The target is a pentapeptide repeat-containing protein from an Acidobacteriota bacterium, or possibly one domain of it. Its binding site consists mostly of loops, with a short helical stretch, and mixes small polar side chains with nonpolar patches and scattered charges.

Target sequence: MRFQGDLRGRHFSGRDFSGAVFEAADLYRANFAGTNLEGARFTNCYAAEAVFEKTNCARLIATKTNFYRANFHGADLSDVLLWSCVLAGADLRGATLRRATLTLDCNSFEELRLDRSASVELAYLFGRARSPHRQGWLDIVGERDLARLERVFQR

The starting design is an 81-residue minibinder: MTRREKERLARRVIYAPDDEDMLRELPKLDLDQLFFVMGTILKRLYAPDISPEERERLRRRYEIFFRYLHRRQREEFAARR

This is the structural model for those sequences.
């Protein structure tokens, strides 16, 4: 299933869009709350203020997509790949980010809205040895907590 | 455009002498190139070897760049309607 063009404010809620492809779509304030977007693909989309509350975003791939101030509250972002995306101002409270592929050096993460759980998961993802920002996240989480998180997220 | 050419372009933008020089270059770029520049700025901004002075300068420059990218994307999608 393939989507493009003007989809501003569109209500996708309550439906199954697993594997759907959104390409060059204007998704400003589009509503995906409670949908299934597992394995969906977003490329060159404008999804500012879009709603992904409690959405299954597992294995979602997004590139060159703007999620400025998008609502991911309670979303499942496990195994997502985000490359060259804007996530500034996004609400990640209650979101699951296990095994996500996202980095500070390829995505914008300024002013995220976080709870403790989301903060810990992000700190783990950015604190991995291959992350250039490990020290900054160790200052937030602490080495003992990072080691404990590694055991949890490596399962 | 090759990766090397994109890297030269990104450096020209992020190391422009002042903010006005950067803003003069940005309209010449398409969205794909703008997203490439975003990644280059962020890669340098969060590099472990960056000095506090360079980080603050790039942070301010990134804020201006981000505002431009966000507005530019809105305008391009509006033009497609």
């Amino acid at each position: 299933m393939r989507f493009q063009g003007d989809l501003r404010g569109r209500h996708f809620s309550g439906r199954d869009f697993s594997g759907a492809v959104f390409e060059a779509a204007d998704l400003y304030r589009a509503n995906f709350a409670g949908t299934n977007l597992e394995g969906a693909r977003f490329t060159n989309c404008y999804a500012a203020e879009a709603v992904f509350e409690k959405t299954n975003c597992a294995r979602l791939i997004a590139t060159k997509t703007n999620f400025y101030r998008a609502n991911f509250h309670g979303a499942d972002l496990s195994d997502v790949l985000l490359w060259s995306c804007v996530l500034a101002g996004a609400d990640l409270r209650g979101a699951t980010l296990r095994r996500a592929t996202l980095t500070l050096d390829c995505n914008s993460f300024e002013e995220l809205r976080l709870d403790r759980s989301a903060s810990v998961e992000l700190a783990y993802l950015f604190g991995r040895a291959r992350s250039p920002h490990r020290q900054g996240w160790l200052d937030i989480v602490g080495e003992r907590d990072l080691a404990r998180l590694e055991r949890v997220f490596q399962r | 455009m090759t990766r090397r050419e994109k890297e030269r372009l990104a450096r020209r933008v992020i190391y422009a002498p002042d903010d006005e020089d950067m803003l003069r270059e940005l309209p010449k770029l398409d969205l794909d190139q703008l997203f490439f520049v975003m990644g280059t700025i962020l890669k340098r901004l969060y590099a472990p070897d960056i000095s506090p002075e360079e980080r603050e300068r790039l942070r301010r420059r990134y804020e201006i760049f981000f505002r431009y990218l966000h507005r530019r994307q809105r305008e391009e999608f509006a033009a497609r309607r």

All structures and binding effects described here are inferred by computation, not observed. Each step mutates the binder and is compared with the working design, the best one so far. Mutations arrive in groups, so an outcome belongs to the whole group.

## Step 1: Positions 62 and 73

The mutations are Tyr62→Phe + Gln73→Asn, both in binder helix 4. Tyr62 hydrogen-bonds to target Ser108 and touches Glu110, while Gln73 lies against target Tyr46 and hydrogen-bonds to Asn66.

The calculation disfavors the pair and yields no reliable binding arrangement. Removing a hydroxyl and shortening an amide side chain could alter polar contacts, but the cause is unresolved.

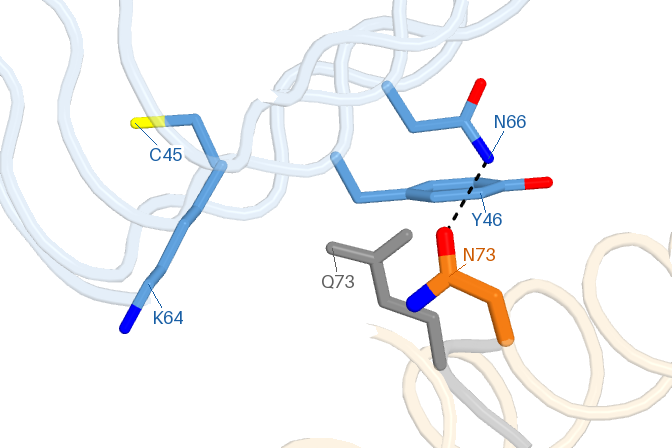
Gln73→Asn near target Tyr46 and Asn66, with the old side chain gray, the new one orange and target residues blue. Each close-up shows one of several predicted models, with close polar atoms joined by dashes; the description keeps to bonds found in a majority of the models.

## Step 2: Positions 35, 39 and 70

Next comes Phe35→Trp + Gly39→Asp + His70→Asp. In helix 3, Phe35 rests on target Lys64 and Ser84, and Gly39 grazes target Asp105. In helix 4, His70 hydrogen-bonds to target Tyr46 and Asn66 and touches Tyr68.

This combination is expected to enhance affinity and becomes the working design. Trp35 keeps the old contacts and adds target Thr65, Cys85 and Val86. Asp39 gains a hydrogen bond to target Ser84, and Asp70 retains both of histidine's hydrogen-bond partners. The broader ring and an added acceptor for the serine hydroxyl plausibly contribute.

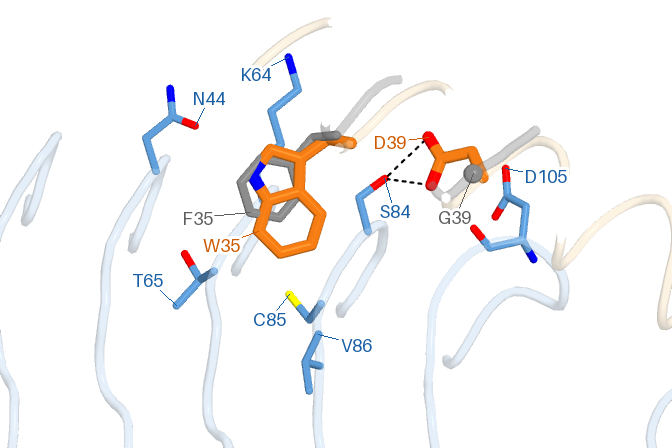
Phe35→Trp and Gly39→Asp beside target Lys64, Ser84, Val86 and Asp105.

## Step 3: Positions 32, 38 and 46

Helix 3 receives Asp32→Val + Met38→Gln + Tyr46→His. Asp32 forms a salt bridge with target Lys64, and Met38 touches target Ser84. Binder Tyr46 contacts target Leu104 and Gly136 and makes a backbone hydrogen bond with His133.

The variant is strongly disfavored by the calculation and cannot be placed with confidence. Valine cannot form the salt bridge, which may be part of the cost.

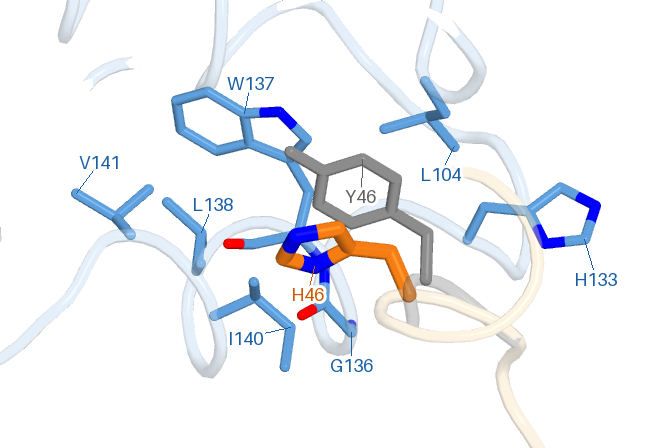
Binder Tyr46→His, overlaid on the earlier pose, near target Leu104, His133 and Gly136.

## Step 4: Positions 39, 48 and 77

This step makes Asp39→Glu + Pro48→Tyr + Phe77→Leu. Asp39 bonds to target Ser84, and loop residue Pro48 meets target Pro132 and His133. Phe77, in helix 4, covers target Ala24, Ala25, Asp26 and Tyr46.

Reduced affinity is expected. Glu39 keeps the hydrogen bond, but Tyr48 finds no lasting partner and Leu77 loses target Ala25. Binder Gln73 also trades target Asn66 for the Cys85 backbone. Thinner packing at positions 48 and 77 is a reasonable explanation.

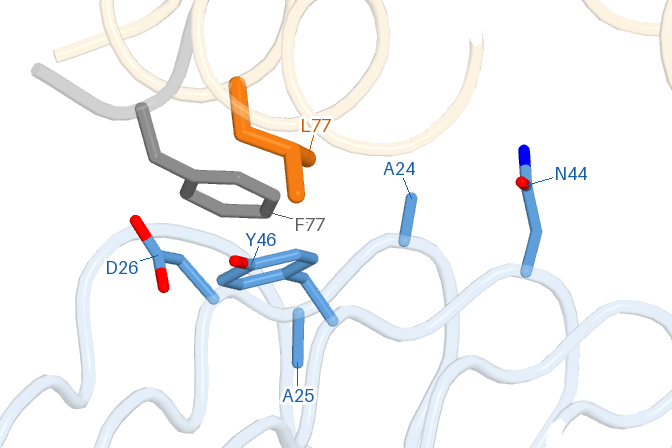
Phe77→Leu against target Ala24, Ala25, Asp26 and Tyr46.

## Step 5: Positions 70 and 77

Asp70→Asn + Phe77→Met alters two residues that touch target Tyr46, one also bonding to Asn66 and the other covering the alanine patch.

The calculation disfavors this change, leaving the bound geometry uncertain. A neutral amide may accept hydrogen bonds less strongly than a carboxylate, and methionine lacks a rigid, flat face.

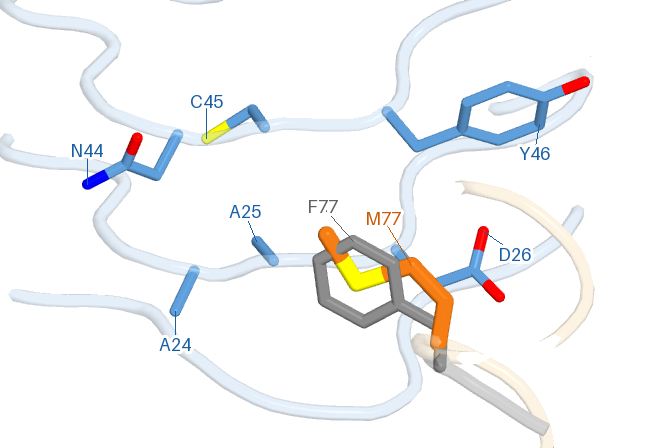
Phe77→Met near target Ala24, Ala25 and Tyr46.

## Step 6: Positions 47 and 59

In Ala47→Pro + Arg59→His, the loop alanine only brushes target His133, and the helix 4 arginine lightly touches target Glu110.

The pair is expected to reduce affinity greatly, and no dependable complex emerges. Such light contacts do not explain the size of the effect, although proline might restrict the loop.

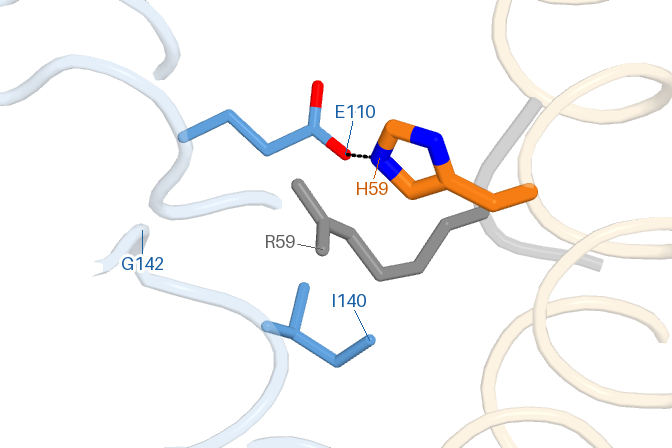
Arg59→His near target Glu110, Ile140 and Gly142.

## Step 7: Positions 35 and 39

Trp35→Arg + Asp39→Thr replaces the ring spanning target Lys64, Thr65 and Ser84 through Val86, along with the carboxylate bonded to Ser84.

These mutations are heavily disfavored by the calculation, which settles on no clear placement. Arginine may be repelled by target Lys64, while threonine may not reach the serine.

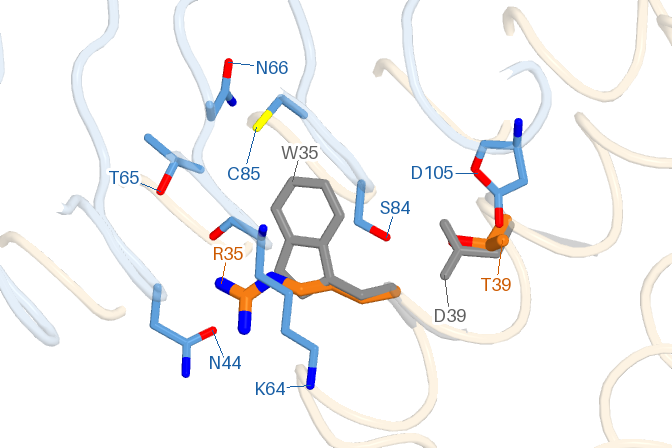
Trp35→Arg and Asp39→Thr, overlaid on the earlier pose, near target Lys64 and Ser84.

## Step 8: Positions 55 and 77

Helix 4 takes Arg55→Lys + Phe77→Lys. Arg55 forms a salt bridge with target Asp139, and Phe77 sits on target Ala24 through Asp26 and Tyr46.

A large reduction in affinity is expected, with no trustworthy model of the complex. Position 55 keeps its charge, so suspicion falls more on placing lysine against a partly nonpolar patch.

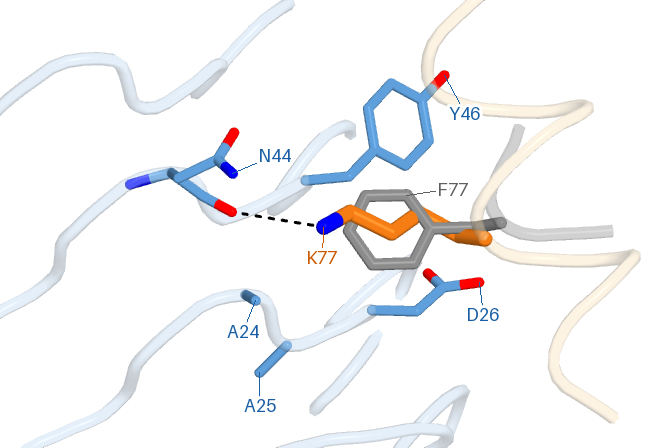
Phe77→Lys beside target Ala24, Ala25, Asp26 and Tyr46.

## Step 9: Positions 38 and 46

The mutations are Met38→His + Tyr46→Gln. Met38 touches target Ser84, while binder Tyr46 engages target Leu104, His133 and Gly136.

The calculation favors the pair, and both enter the working design. His38 stays on target Ser84, against which binder Asp39 now also packs, while Gln46 merely skims target Leu104 and Pro132. The contacts do not clearly explain the gain, but the tyrosine appears dispensable.

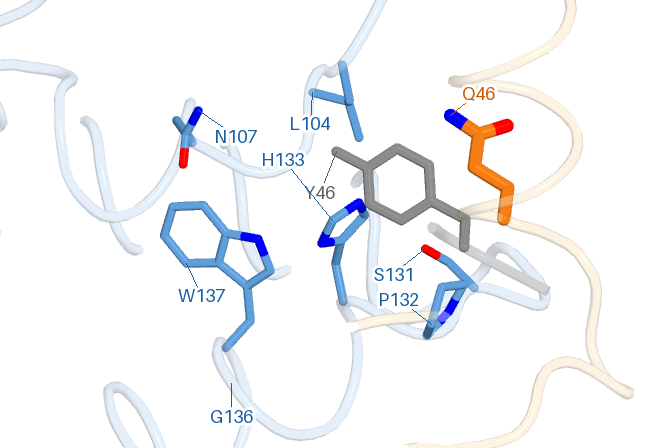
Binder Tyr46→Gln near target Leu104, Pro132 and His133.

## Step 10: Positions 62 and 66

Tyr62→Phe + Phe66→Leu changes two rings in helix 4. Tyr62 now only grazes target Val86, Cys106 and Asn107, and Phe66 rests on target Tyr68, Val86 and Ala88.

Enhanced affinity is expected, so both mutations are carried forward. Phe62 packs against target Ser108, while Leu66 makes little contact. Elsewhere, binder His38 gains contact with target Asn107 and a hydrogen bond to Ser108, and binder Arg55 regains its salt bridge to target Asp139. The smaller side chains may let both helices settle more favorably.

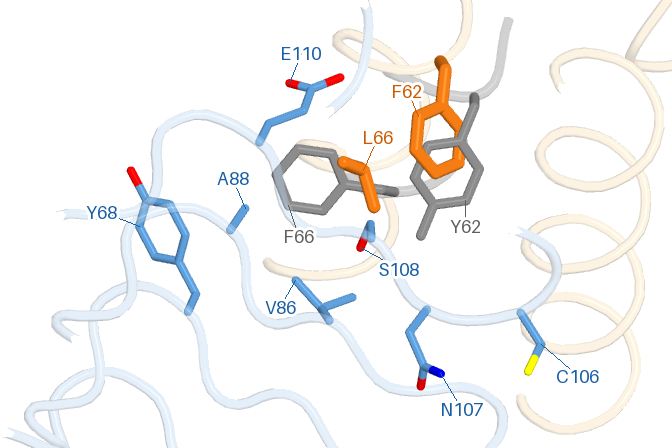
Phe66→Leu and Tyr62→Phe near target Tyr68, Val86 and Ser108.

## Step 11: Positions 27, 77 and 81

Next is Pro27→Ala + Phe77→Met + Arg81→Asn. Pro27, in helix 2, has no stable target contact, and Phe77 covers the alanine patch. Terminal Arg81 touches target Asp6, lies near the like-charged Arg8 and forms a salt bridge with Asp26.

The set is disfavored by the calculation. Met77 exchanges target Ala24 for Cys45, and Asn81 replaces the salt bridge with a hydrogen bond. Losing the ring and the charge pair may outweigh any relief of repulsion.

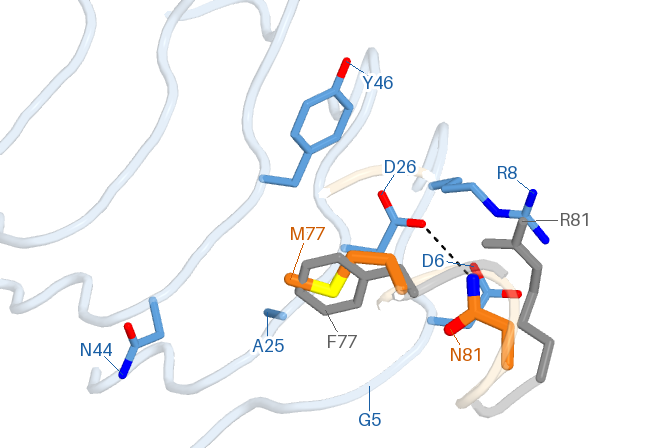
Phe77→Met and Arg81→Asn near target Asp6, Arg8, Asp26 and Tyr46.

## Step 12: Positions 73 and 81

Gln73→Asn + Arg81→Asn shortens the hydrogen-bond partner of target Asn66 and replaces the salt-bridge partner of target Asp26.

This pair is expected to reduce affinity sharply. Asn73 keeps glutamine's contacts, and Asn81 hydrogen-bonds to target Asp26. The missing salt bridge is again a candidate, though the contacts hardly account for so large a drop.

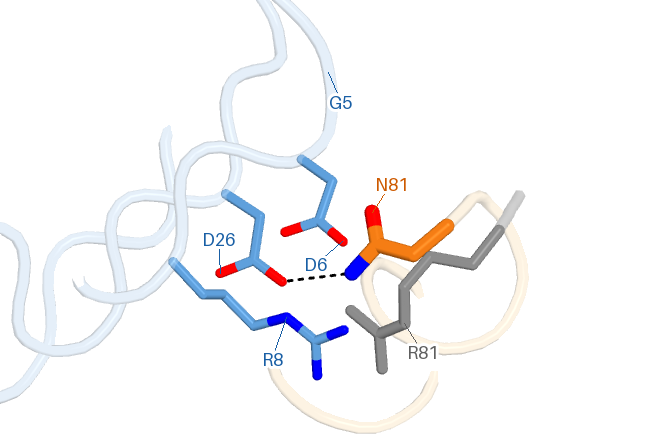
Arg81→Asn beside target Asp6, Arg8 and Asp26.

## Step 13: Positions 42 and 77

In Leu42→Ala + Phe77→Met, the helix 3 leucine lies along target Asp105 through Ser108, and the phenylalanine occupies its patch beside target Tyr46.

The calculation disfavors the variant. Ala42 scarcely reaches the loop, Met77 again loses target Ala24, and binder Arg55 loses its salt bridge. A methyl group probably leaves space that leucine fills.

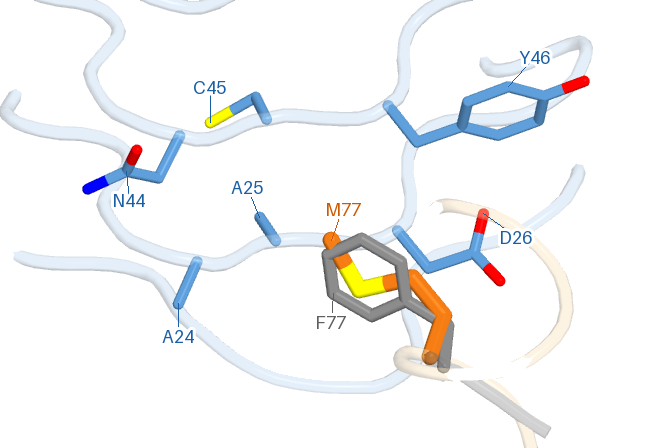
Phe77→Met near target Ala24, Cys45 and Tyr46.

## Step 14: Positions 21, 42 and 77

Asp21→Ala + Leu42→Ala + Phe77→Met replaces the same two packing residues, plus a helix 2 aspartate with no persistent target contact.

Affinity is again expected to fall. Ala42 packs only against target Asp105, and Met77 misses target Ala24. New contacts from binder His38 and Leu66 to target Ser108 apparently do not compensate.

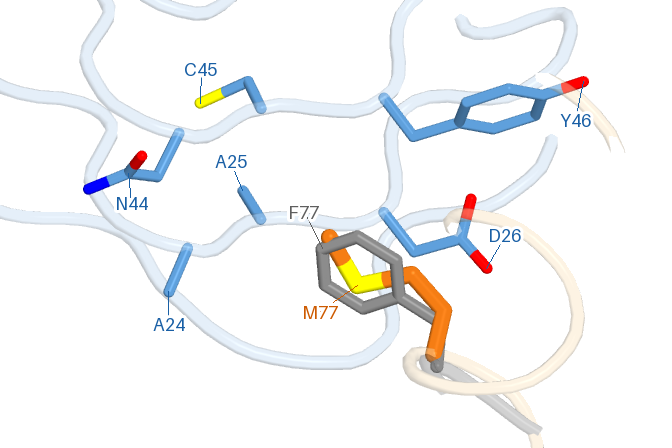
Phe77→Met beside target Ala25, Asp26 and Tyr46.

## Step 15: Positions 55 and 77

Arg55→Glu + Phe77→Tyr reverses the charge facing target Gln135 and Asp139 and adds a hydroxyl to the ring on the alanine patch.

The combination is disfavored by the calculation. Glu55 holds no stable contact, plausibly because target Asp139 repels it. Tyr77 gains a hydrogen bond to the backbone of target Asn44 but loses Ala25, so an added bond does not guarantee a net gain.

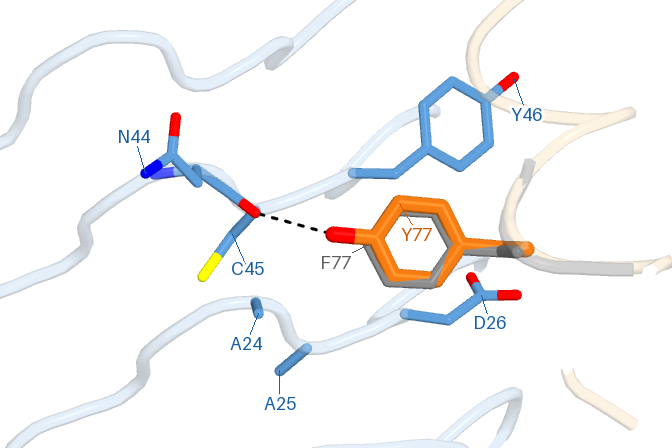
Phe77→Tyr near target Ala25, Asn44 and Tyr46.

## Step 16: Positions 38 and 46

The mutations are His38→Tyr + Gln46→His. His38 touches target Ser84 and Asn107 and bonds to Ser108, while Gln46 now rests on target Leu104 and Asp105.

The change is expected to reduce affinity. Tyr38 hydrogen-bonds to target Cys85 and Ser108, and His46 to the backbone of target Leu104. However, binder Trp35 loses target Cys85, and binder Asp39 loses packing on target Ser84 and Cys106. The larger ring may crowd its neighbors.

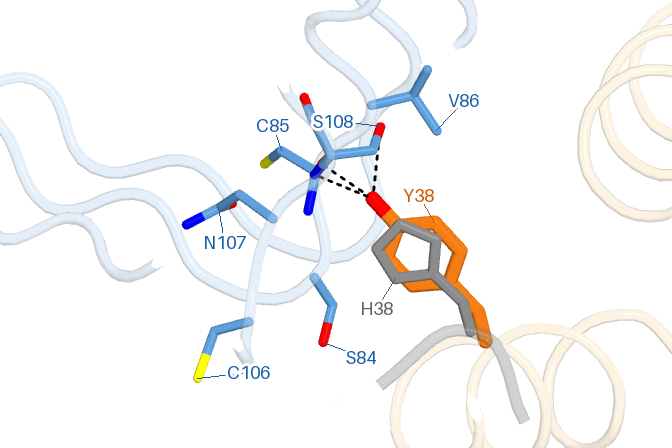
His38→Tyr among target Ser84, Cys85, Asn107 and Ser108.

## Step 17: Positions 48 and 55

Pro48→Ile + Arg55→Tyr replaces a loop proline, now without a regular target partner, and the arginine paired with target Asp139.

The calculation strongly disfavors the pair. The binder shifts, Ile48 grazes target Arg130 and Ser131, and Tyr55 lies on target Cys106. Binder His38 loses its hold on target Asn107 and Ser108. Removing the salt bridge or the proline's rigidity may unsettle the wider interface.

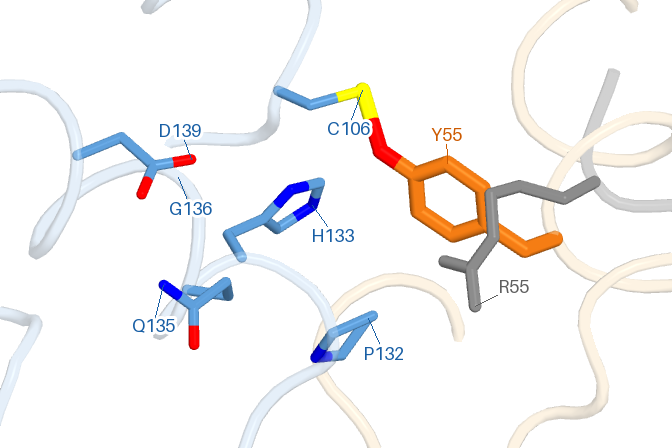
Arg55→Tyr near target Cys106, Gln135 and Asp139.

## The resulting design

The best design is that of step 10, which the calculation strongly favors over the start and models with a confident interface. It carries Phe35→Trp + Met38→His + Gly39→Asp + Tyr46→Gln + Tyr62→Phe + Phe66→Leu + His70→Asp.

Final sequence: MTRREKERLARRVIYAPDDEDMLRELPKLDLDQLWFVHDTILKRLQAPDISPEERERLRRRFEIFLRYLDRRQREEFAARR

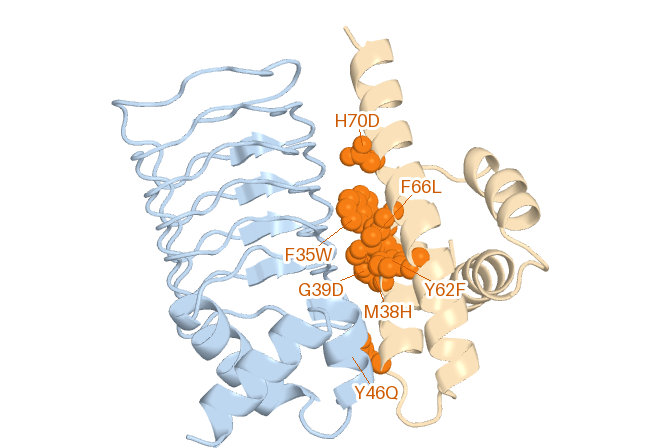
The final complex, with the target pale blue, the binder pale orange and side chains that differ from the start as orange spheres.

On binder helix 3, the predictions favor a broad aromatic at 35 over target Lys64 and Ser84 through Val86, with aspartates at 32 and 39 for target Lys64 and Ser84. Histidine at 38 and leucine at 42 engage the target loop around Ser108, and glutamine suffices at 46.

On helix 4 and the tail, they favor phenylalanine at 62 together with leucine at 66, hydrogen-bonding groups at 70 and 73 around target Tyr46 and Asn66, and phenylalanine at 77 on the alanine patch. Arginines at 55 and 81 pair with target Asp139 and Asp26.

Although no mutation is tested alone, the predictions argue against removing these salt bridges, placing positive charge at 35, shrinking Leu42, enlarging His38 or replacing Phe77 with leucine, methionine, lysine or tyrosine.